Engineer: The target is a peptidase A2 domain-containing protein from an Acidobacteriota bacterium. The site spans several strands, a loop and a neighbouring helix.

Target sequence: MSESLTFAKTYKYDTTKTGISLPVVLQAGAEAVEVNAKLDTGASYCIFERKYGELLNLVVESGEPTTFRTVTGSFLTYGHEATLTTLGLRWEATVYSIAEDEIKGNVLGRTGWLDRVKLGLIDYEGKLLLSSYTE

Starting 63-residue minibinder: MKKKEKYYFIDEKGVKMYIVKVNYDGEEILVIKADPDKIDSKEFVKYYFEFKSGKIKNYEKLN

The two are predicted to dock like this:
């Protein structure tokens, strides 16, 4: 038995770059900013550099403190509600702002991004296919 | 974060949209700001890309 999926959105990414990145717009309150973020199916949450929280006029430390571990160490974040828009698909989720300004990386993980979509990857073509999880 | 350039434009519904270009450690980042009671997140995203692509030409510099 074969299965098939139908996707509403297509995005071409640069296959010469490390990782698969795509633009996401974050909105909180009266501010919105676009972030180029890496798709990471191994990450549990969506994590963004501190500067984006500041640009959204968030009091970063007012969020829920959460420490994330990586293969190279750990780092503190703070959770904040935001609206995420990816290729025209929009939803609200908690995102995590990195506490330390020197720690870089913007990640789209399972909770708040992957769990909201159907995702297809044709990596040798640099093609990402996307639909809302209800489509 | 050392230098900001601020602009605005008024959309077709009369809603004032602020645009802030921020130089953050050598990276120029565009921030869009508007009253969330008058404009939703889809409209934010539309205006972001319209400004970035140069479709919005009637904006004015603040300060």
């Amino acid at each position: 038995m074969s299965e098939s999926l139908t996707f509403a959105k297509t995005y071409k990414y640069d296959t010469t770059k490390t990782g698969i990145s795509l633009p996401v717009v974050l909105q909180a309150g009266a501010e919105a900013v676009e972030v180029n973020a890496k798709l990471d199916t191994g990450a549990s949450y969506c994590i963004f550099e501190r500067k984006y929280g500041e640009l959204l006029n968030l009091v970063v430390e007012s969020g829920e403190p959460t420490t994330f571990r990586t293969v190279t160490g750990s780092f503190l974040t703070y959770g904040h509600e935001a609206t995420l828009t990816t290729l025209g698909l929009r939803w609200e989720a908690t995102v995590y702002s990195i506490a330390e300004d020197e720690i870089k990386g913007n990640v789209l993980g399972r909770t708040g991004w992957l769990d909201r979509v159907k995702l297809g990857l044709i990596d040798y073509e640099g093609k990402l296919l996307l639909s809302s999880y209800t489509e | 974060m050392k230098k900001k350039e601020k602009y605005y434009f008024i959309d077709e519904k009369g809603v004032k949209m602020y645009i802030v270009k921020v130089n953050y450690d050598g990276e120029e980042i565009l921030v869009i700001k508007a009253d969330p009671d008058k404009i939703d997140s889809k409209e934010f995203v539309k205006y972001y890309f319209e400004f970035k692509s140069g479709k919005i030409k009637n904006y004015e510099k603040l300060n």

Analyst: All structures and binding effects here are computed predictions, with no experimental measurements behind them. Each round is compared with the parent sequence, the best design so far.

Engineer: Binder Lys42, on the first helix, rests against the similarly charged target Arg90. Is glutamine in place of Lys42 likely to reinforce the interaction?

Analyst: No, it is likely left about as is, and the parent sequence stays. Glutamine still touches Arg90, so the charge repulsion apparently costs little.

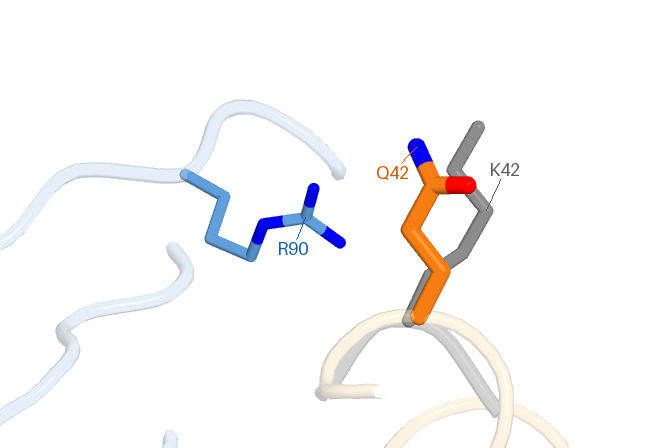
Glutamine in place of Lys42 near target Arg90, with the old side chain gray, the new one orange and target residues blue. These views use one predicted model apiece and draw its polar contacts as dashes; the discussion ignores those that don't recur across predictions.

Engineer: On that helix, Phe44 lies against target Gln27 and Ala30. Does leucine in its place improve binding?

Analyst: Yes, predicted binding rises greatly, and Leu44 enters the parent sequence. It sits against target Ala32, while binder Val31 reaches target Val33 and binder Ser41 gains a backbone hydrogen bond to target Gln27. The smaller side chain probably lets the surfaces settle together.

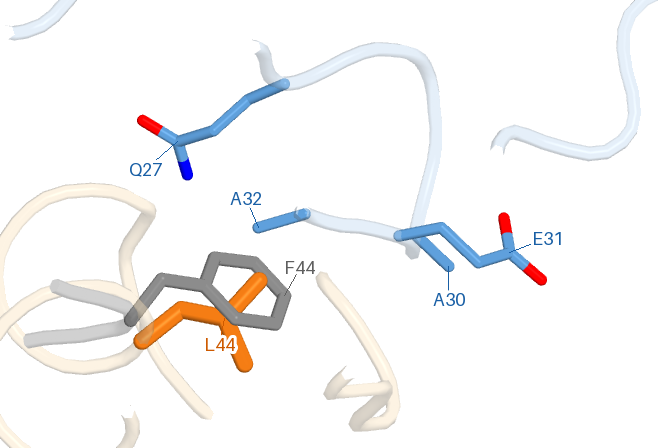
Leucine in place of Phe44, with target Gln27, Ala30, Glu31 and Ala32.

Engineer: Besides that backbone bond, Ser41 hydrogen-bonds to target Arg90. Would you expect proline in place of Ser41 to destabilise the complex?

Analyst: No, stability likely stays about the same, and serine remains. Proline keeps the backbone bond but loses the one to Arg90, which seems dispensable here.

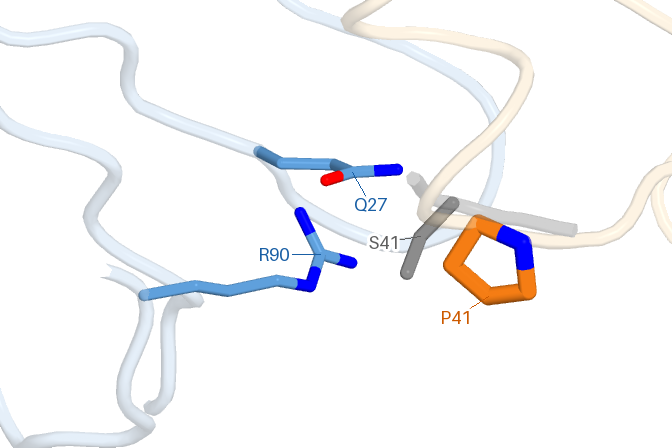
Proline in place of Ser41, with target Gln27 and Arg90.

Engineer: Binder Lys52, further along the helix, forms a salt bridge with target Glu34. Does arginine in its place, with glutamate in place of Ser41, leave binding unchanged?

Analyst: No, predicted binding goes down, so neither is kept. Arg52 retains the bridge, while Glu41 keeps the backbone bond, leans on target Gln27 and pairs with target Arg90. These contacts don't explain the loss, and neither replacement can be singled out.

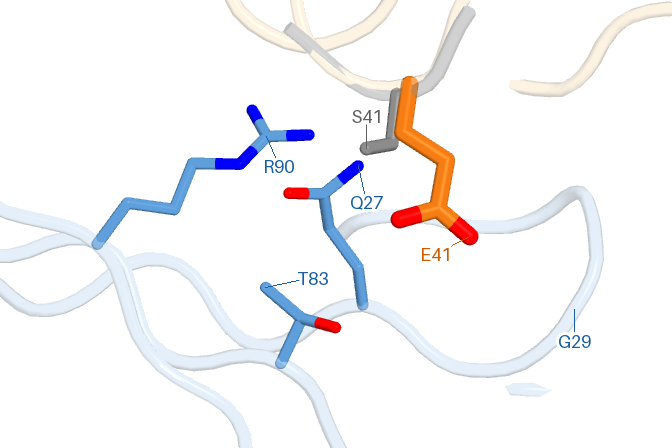
Glutamate in place of Ser41, with target Gln27, Gly29, Thr83 and Arg90.

Engineer: Suppose aspartate goes in place of Lys52, the partner of target Glu34. What happens?

Analyst: Predicted binding decreases sharply, so lysine stays. No reliable bound arrangement emerges, but a short acid facing Glu34 would plausibly turn attraction into repulsion.

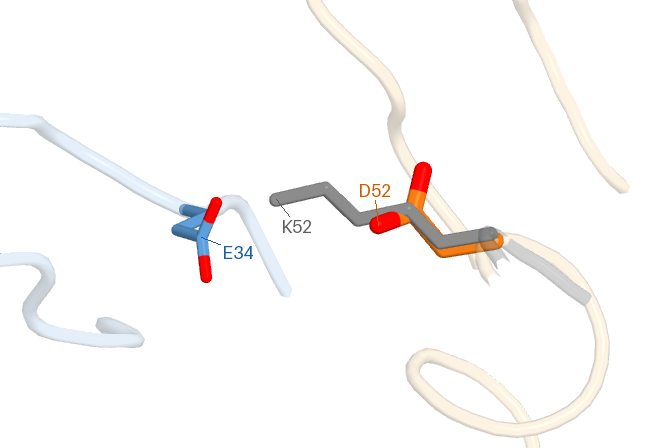
Aspartate in place of Lys52, with target Glu34.

Engineer: Val31, on the binder's third strand, touches target Glu31, Val33 and Leu55. Does leucine in its place weaken binding?

Analyst: Yes, it is predicted to, and valine stays. Leucine retains only the Leu55 contact. Valine's compact, beta-branched shape favors strands and probably fits this spot better.

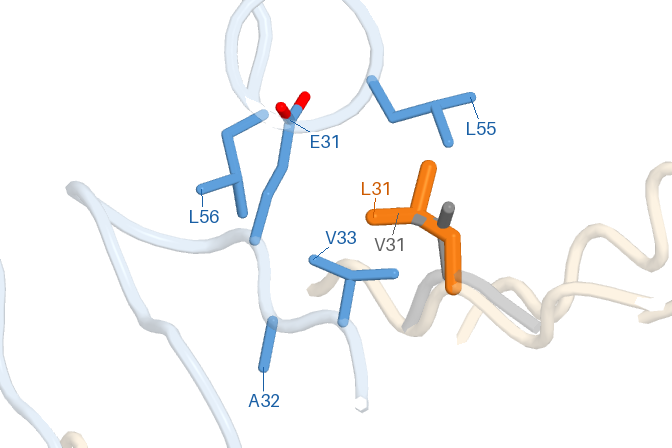
Leucine in place of Val31, with target Glu31, Ala32, Val33, Leu55 and Leu56.

Engineer: Binder Ile32 touches target Ala32 and pairs with its backbone, while Ser41 bonds to target Gln27 and Arg90. Are arginine in place of Ile32 and phenylalanine in place of Ser41 likely to reinforce the interaction?

Analyst: No, it is likely undermined severely, and both are dropped. The binder cannot be placed with confidence. Disturbed strand pairing or crowding by the ring could be responsible, but their effects can't be separated.

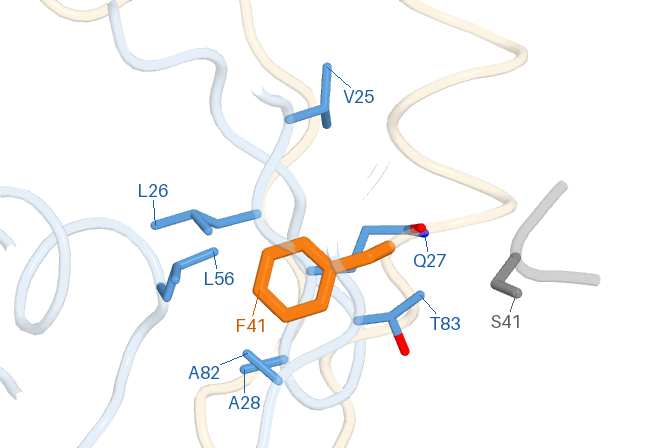
Phenylalanine in place of Ser41, overlaid on the parent's pose, with nearby target residues including Val25, Gln27 and Thr83.

Engineer: The binder's Lys55 sits in a loop with no lasting target contact. Does leucine in its place make it bind better?

Analyst: Yes, predicted binding goes up, and this becomes the parent sequence. Leucine makes no steady contact either, so the interface doesn't explain the gain.

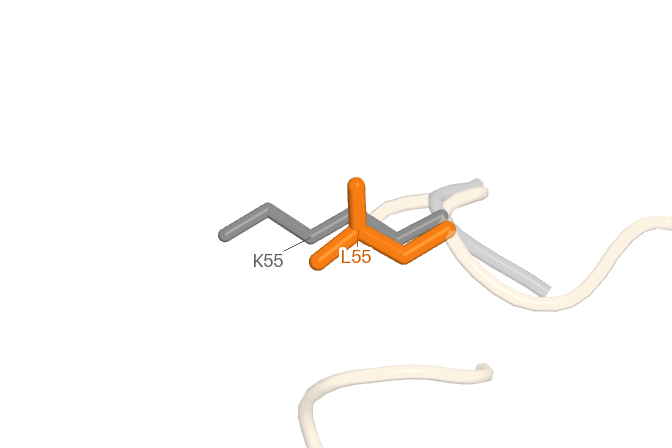
Leucine in place of binder Lys55, with no target residue close enough to draw.

Engineer: Binder Lys33, on the third strand, touches target Ala30 and forms a salt bridge with target Glu31. Binder Ile39, in a loop, has no steady contact. Would serine in place of Lys33 and valine in place of Ile39 destabilise the complex?

Analyst: No, it is likely stabilised, and both carry forward. Ser33 touches Glu31 without a salt bridge, and Val39 still has no steady partner. The bridge appears unnecessary, though neither replacement can take the credit alone.

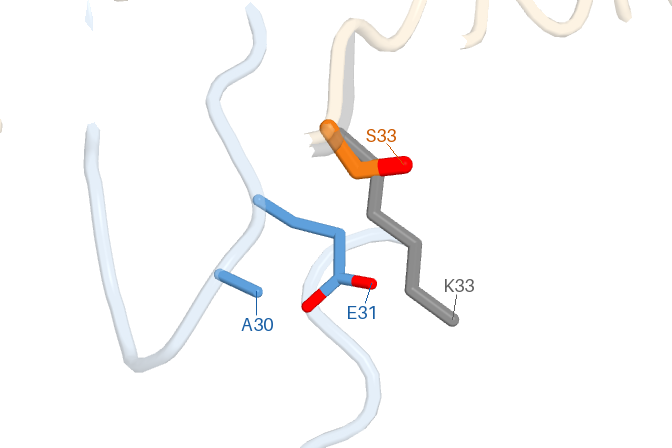
Serine in place of Lys33, with target Ala30 and Glu31.

Engineer: Ser41 still bonds to target Gln27 and Arg90, while Lys46 on the same helix has no regular contact. Do proline in place of Ser41 and glutamate in place of Lys46 leave binding unchanged?

Analyst: No, computed binding falls, and neither stays. The Arg90 bond goes. Binder Val45 gains target Thr85, but binder Pro36 loses target Ala30, and Leu44 loses target Glu31 and Ala32. Proline alone is neutral in an earlier parent sequence, so glutamate, the combination or the changed background may be responsible.

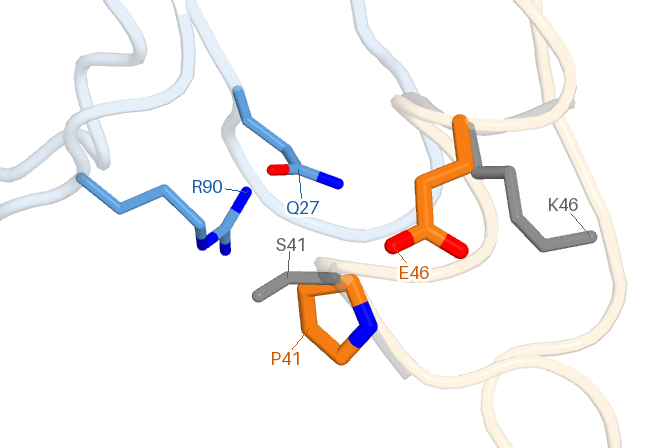
Proline in place of Ser41 and glutamate in place of Lys46, with target Gln27 and Arg90.

Engineer: Pro36, in a binder loop, rests on target Ala30. What happens with lysine in its place?

Analyst: Modelled binding decreases, so proline stays. Lysine only grazes Ala30, although binder Val45 gains target Thr85. Proline's rigid ring may hold the two loops together.

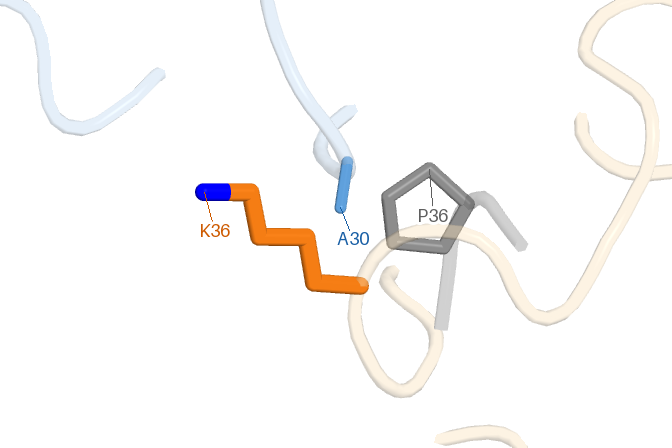
Lysine in place of Pro36, with target Ala30.

Engineer: Val45, on the binder helix, touches target Gln27. Does threonine in its place weaken binding?

Analyst: Yes, the predicted loss is large, and valine stays. Threonine hydrogen-bonds to target Gln27 and Arg90 and touches Thr85. Binder Leu44 and Tyr48 also gain contacts, while binder Ile32 stops packing against target Ala32. Since the two side chains have similar shapes, the new bonds perhaps fail to repay the cost of burying a hydroxyl.

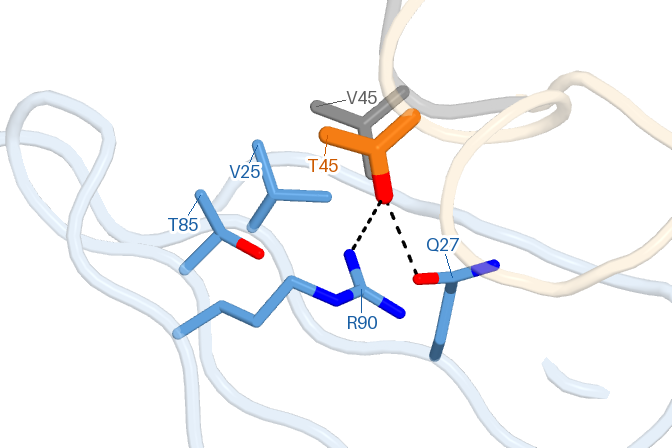
Threonine in place of Val45, with target Val25, Gln27, Thr85 and Arg90.

Engineer: Tyr24, on the binder's second strand, lies against target Lys51 and Leu55. Is aspartate in its place likely to reinforce the interaction?

Analyst: No, it is likely little changed, and tyrosine remains. Aspartate forms a salt bridge with Lys51, but the ring's packing disappears and binder Val22 loses target Leu55. Gain and loss may roughly cancel.

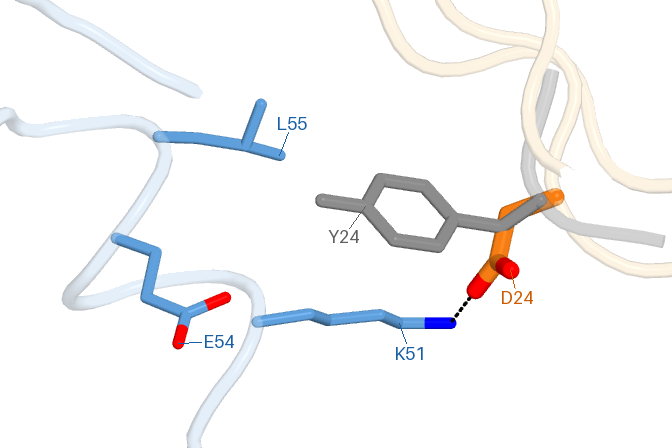
Aspartate in place of Tyr24, with target Lys51, Glu54 and Leu55.

Engineer: Binder Leu44 touches target Glu31 and Ala32, and Ser41 bonds to target Gln27 and Arg90. Do methionine in place of Leu44 and proline in place of Ser41 improve binding?

Analyst: No, predicted binding is worse, and the parent sequence stands. Met44 keeps only Glu31, Pro41 keeps only the backbone bond, and binder Pro36 loses target Ala30. Flexible methionine may fit less snugly, but this round doesn't isolate it.

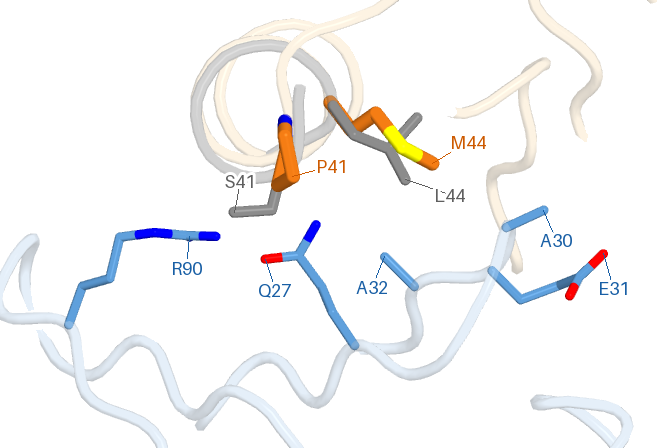
Methionine in place of Leu44 and proline in place of Ser41, with target Gln27, Ala30, Glu31, Ala32 and Arg90.

Engineer: Would isoleucine in place of Leu44, against target Glu31 and Ala32, destabilise the complex?

Analyst: Yes, it likely does, so leucine stays. Isoleucine merely brushes target Gln27, Ala30 and Ala32. It matches leucine in size, so branching nearer the backbone probably spoils the fit.

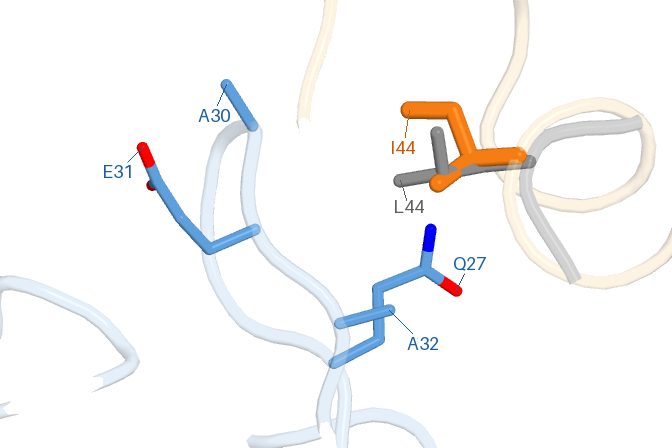
Isoleucine in place of Leu44, with target Gln27, Ala30, Glu31 and Ala32.

Engineer: Does threonine in place of Leu44, on that same patch, leave binding unchanged?

Analyst: No, predicted binding drops steeply, and leucine is retained. There is no dependable pose to inspect, but threonine is probably too short and polar for this patch.

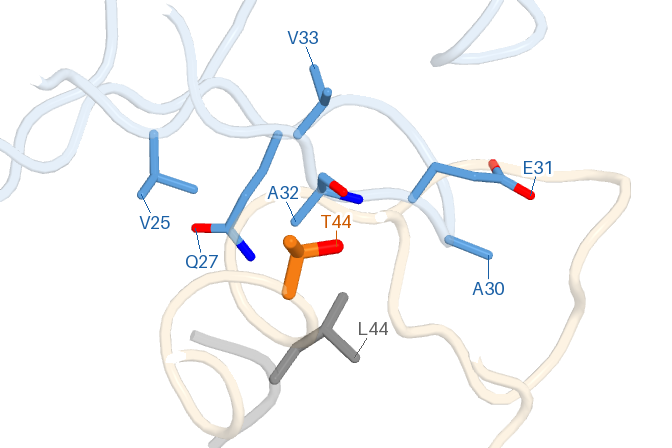
Threonine in place of Leu44, overlaid on the parent's pose, with target Val25, Gln27 and Ala30 through Val33.

Engineer: Which design comes out best?

Analyst: The one with serine in place of Lys33, valine in place of Ile39, and leucine in place of both Phe44 and Lys55. It is predicted to bind far better than the start, with a confidently modelled interface.

Final sequence: MKKKEKYYFIDEKGVKMYIVKVNYDGEEILVISADPDKVDSKELVKYYFEFKSGLIKNYEKLN

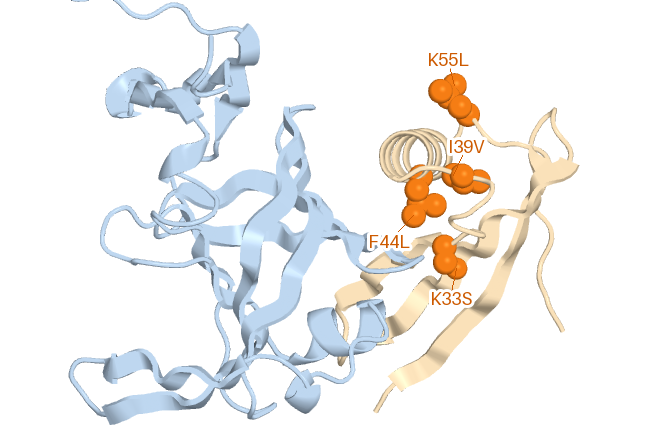
The final complex, with the target pale blue, the binder pale orange and side chains that differ from the start as orange spheres.

Engineer: What does this target want from a binder?

Analyst: The predictions favor backbone pairing from binder Ile32 and Ala34 to target Ala32 and Ala30, flanked by compact Val31 and rigid Pro36. Binder Val22, Tyr24 and Ile29 cover target Leu55, and binder Glu27 pairs with target Lys51.

On the binder helix, they favor leucine at 44, nonpolar valine at 45 and a positive charge at 52. That charge and Tyr48 meet target Glu34, while binder Phe49 covers target Val25. Binder position 24 tolerates aspartate and 42 tolerates glutamine. Leucine at 55 and the Ser33 and Val39 pair help for unclear reasons.

The predictions argue against phenylalanine or beta-branched residues at binder position 44, threonine at 45, aspartate at 52, leucine at 31 and lysine at 36. Close fit appears to matter more here than extra polar bonds.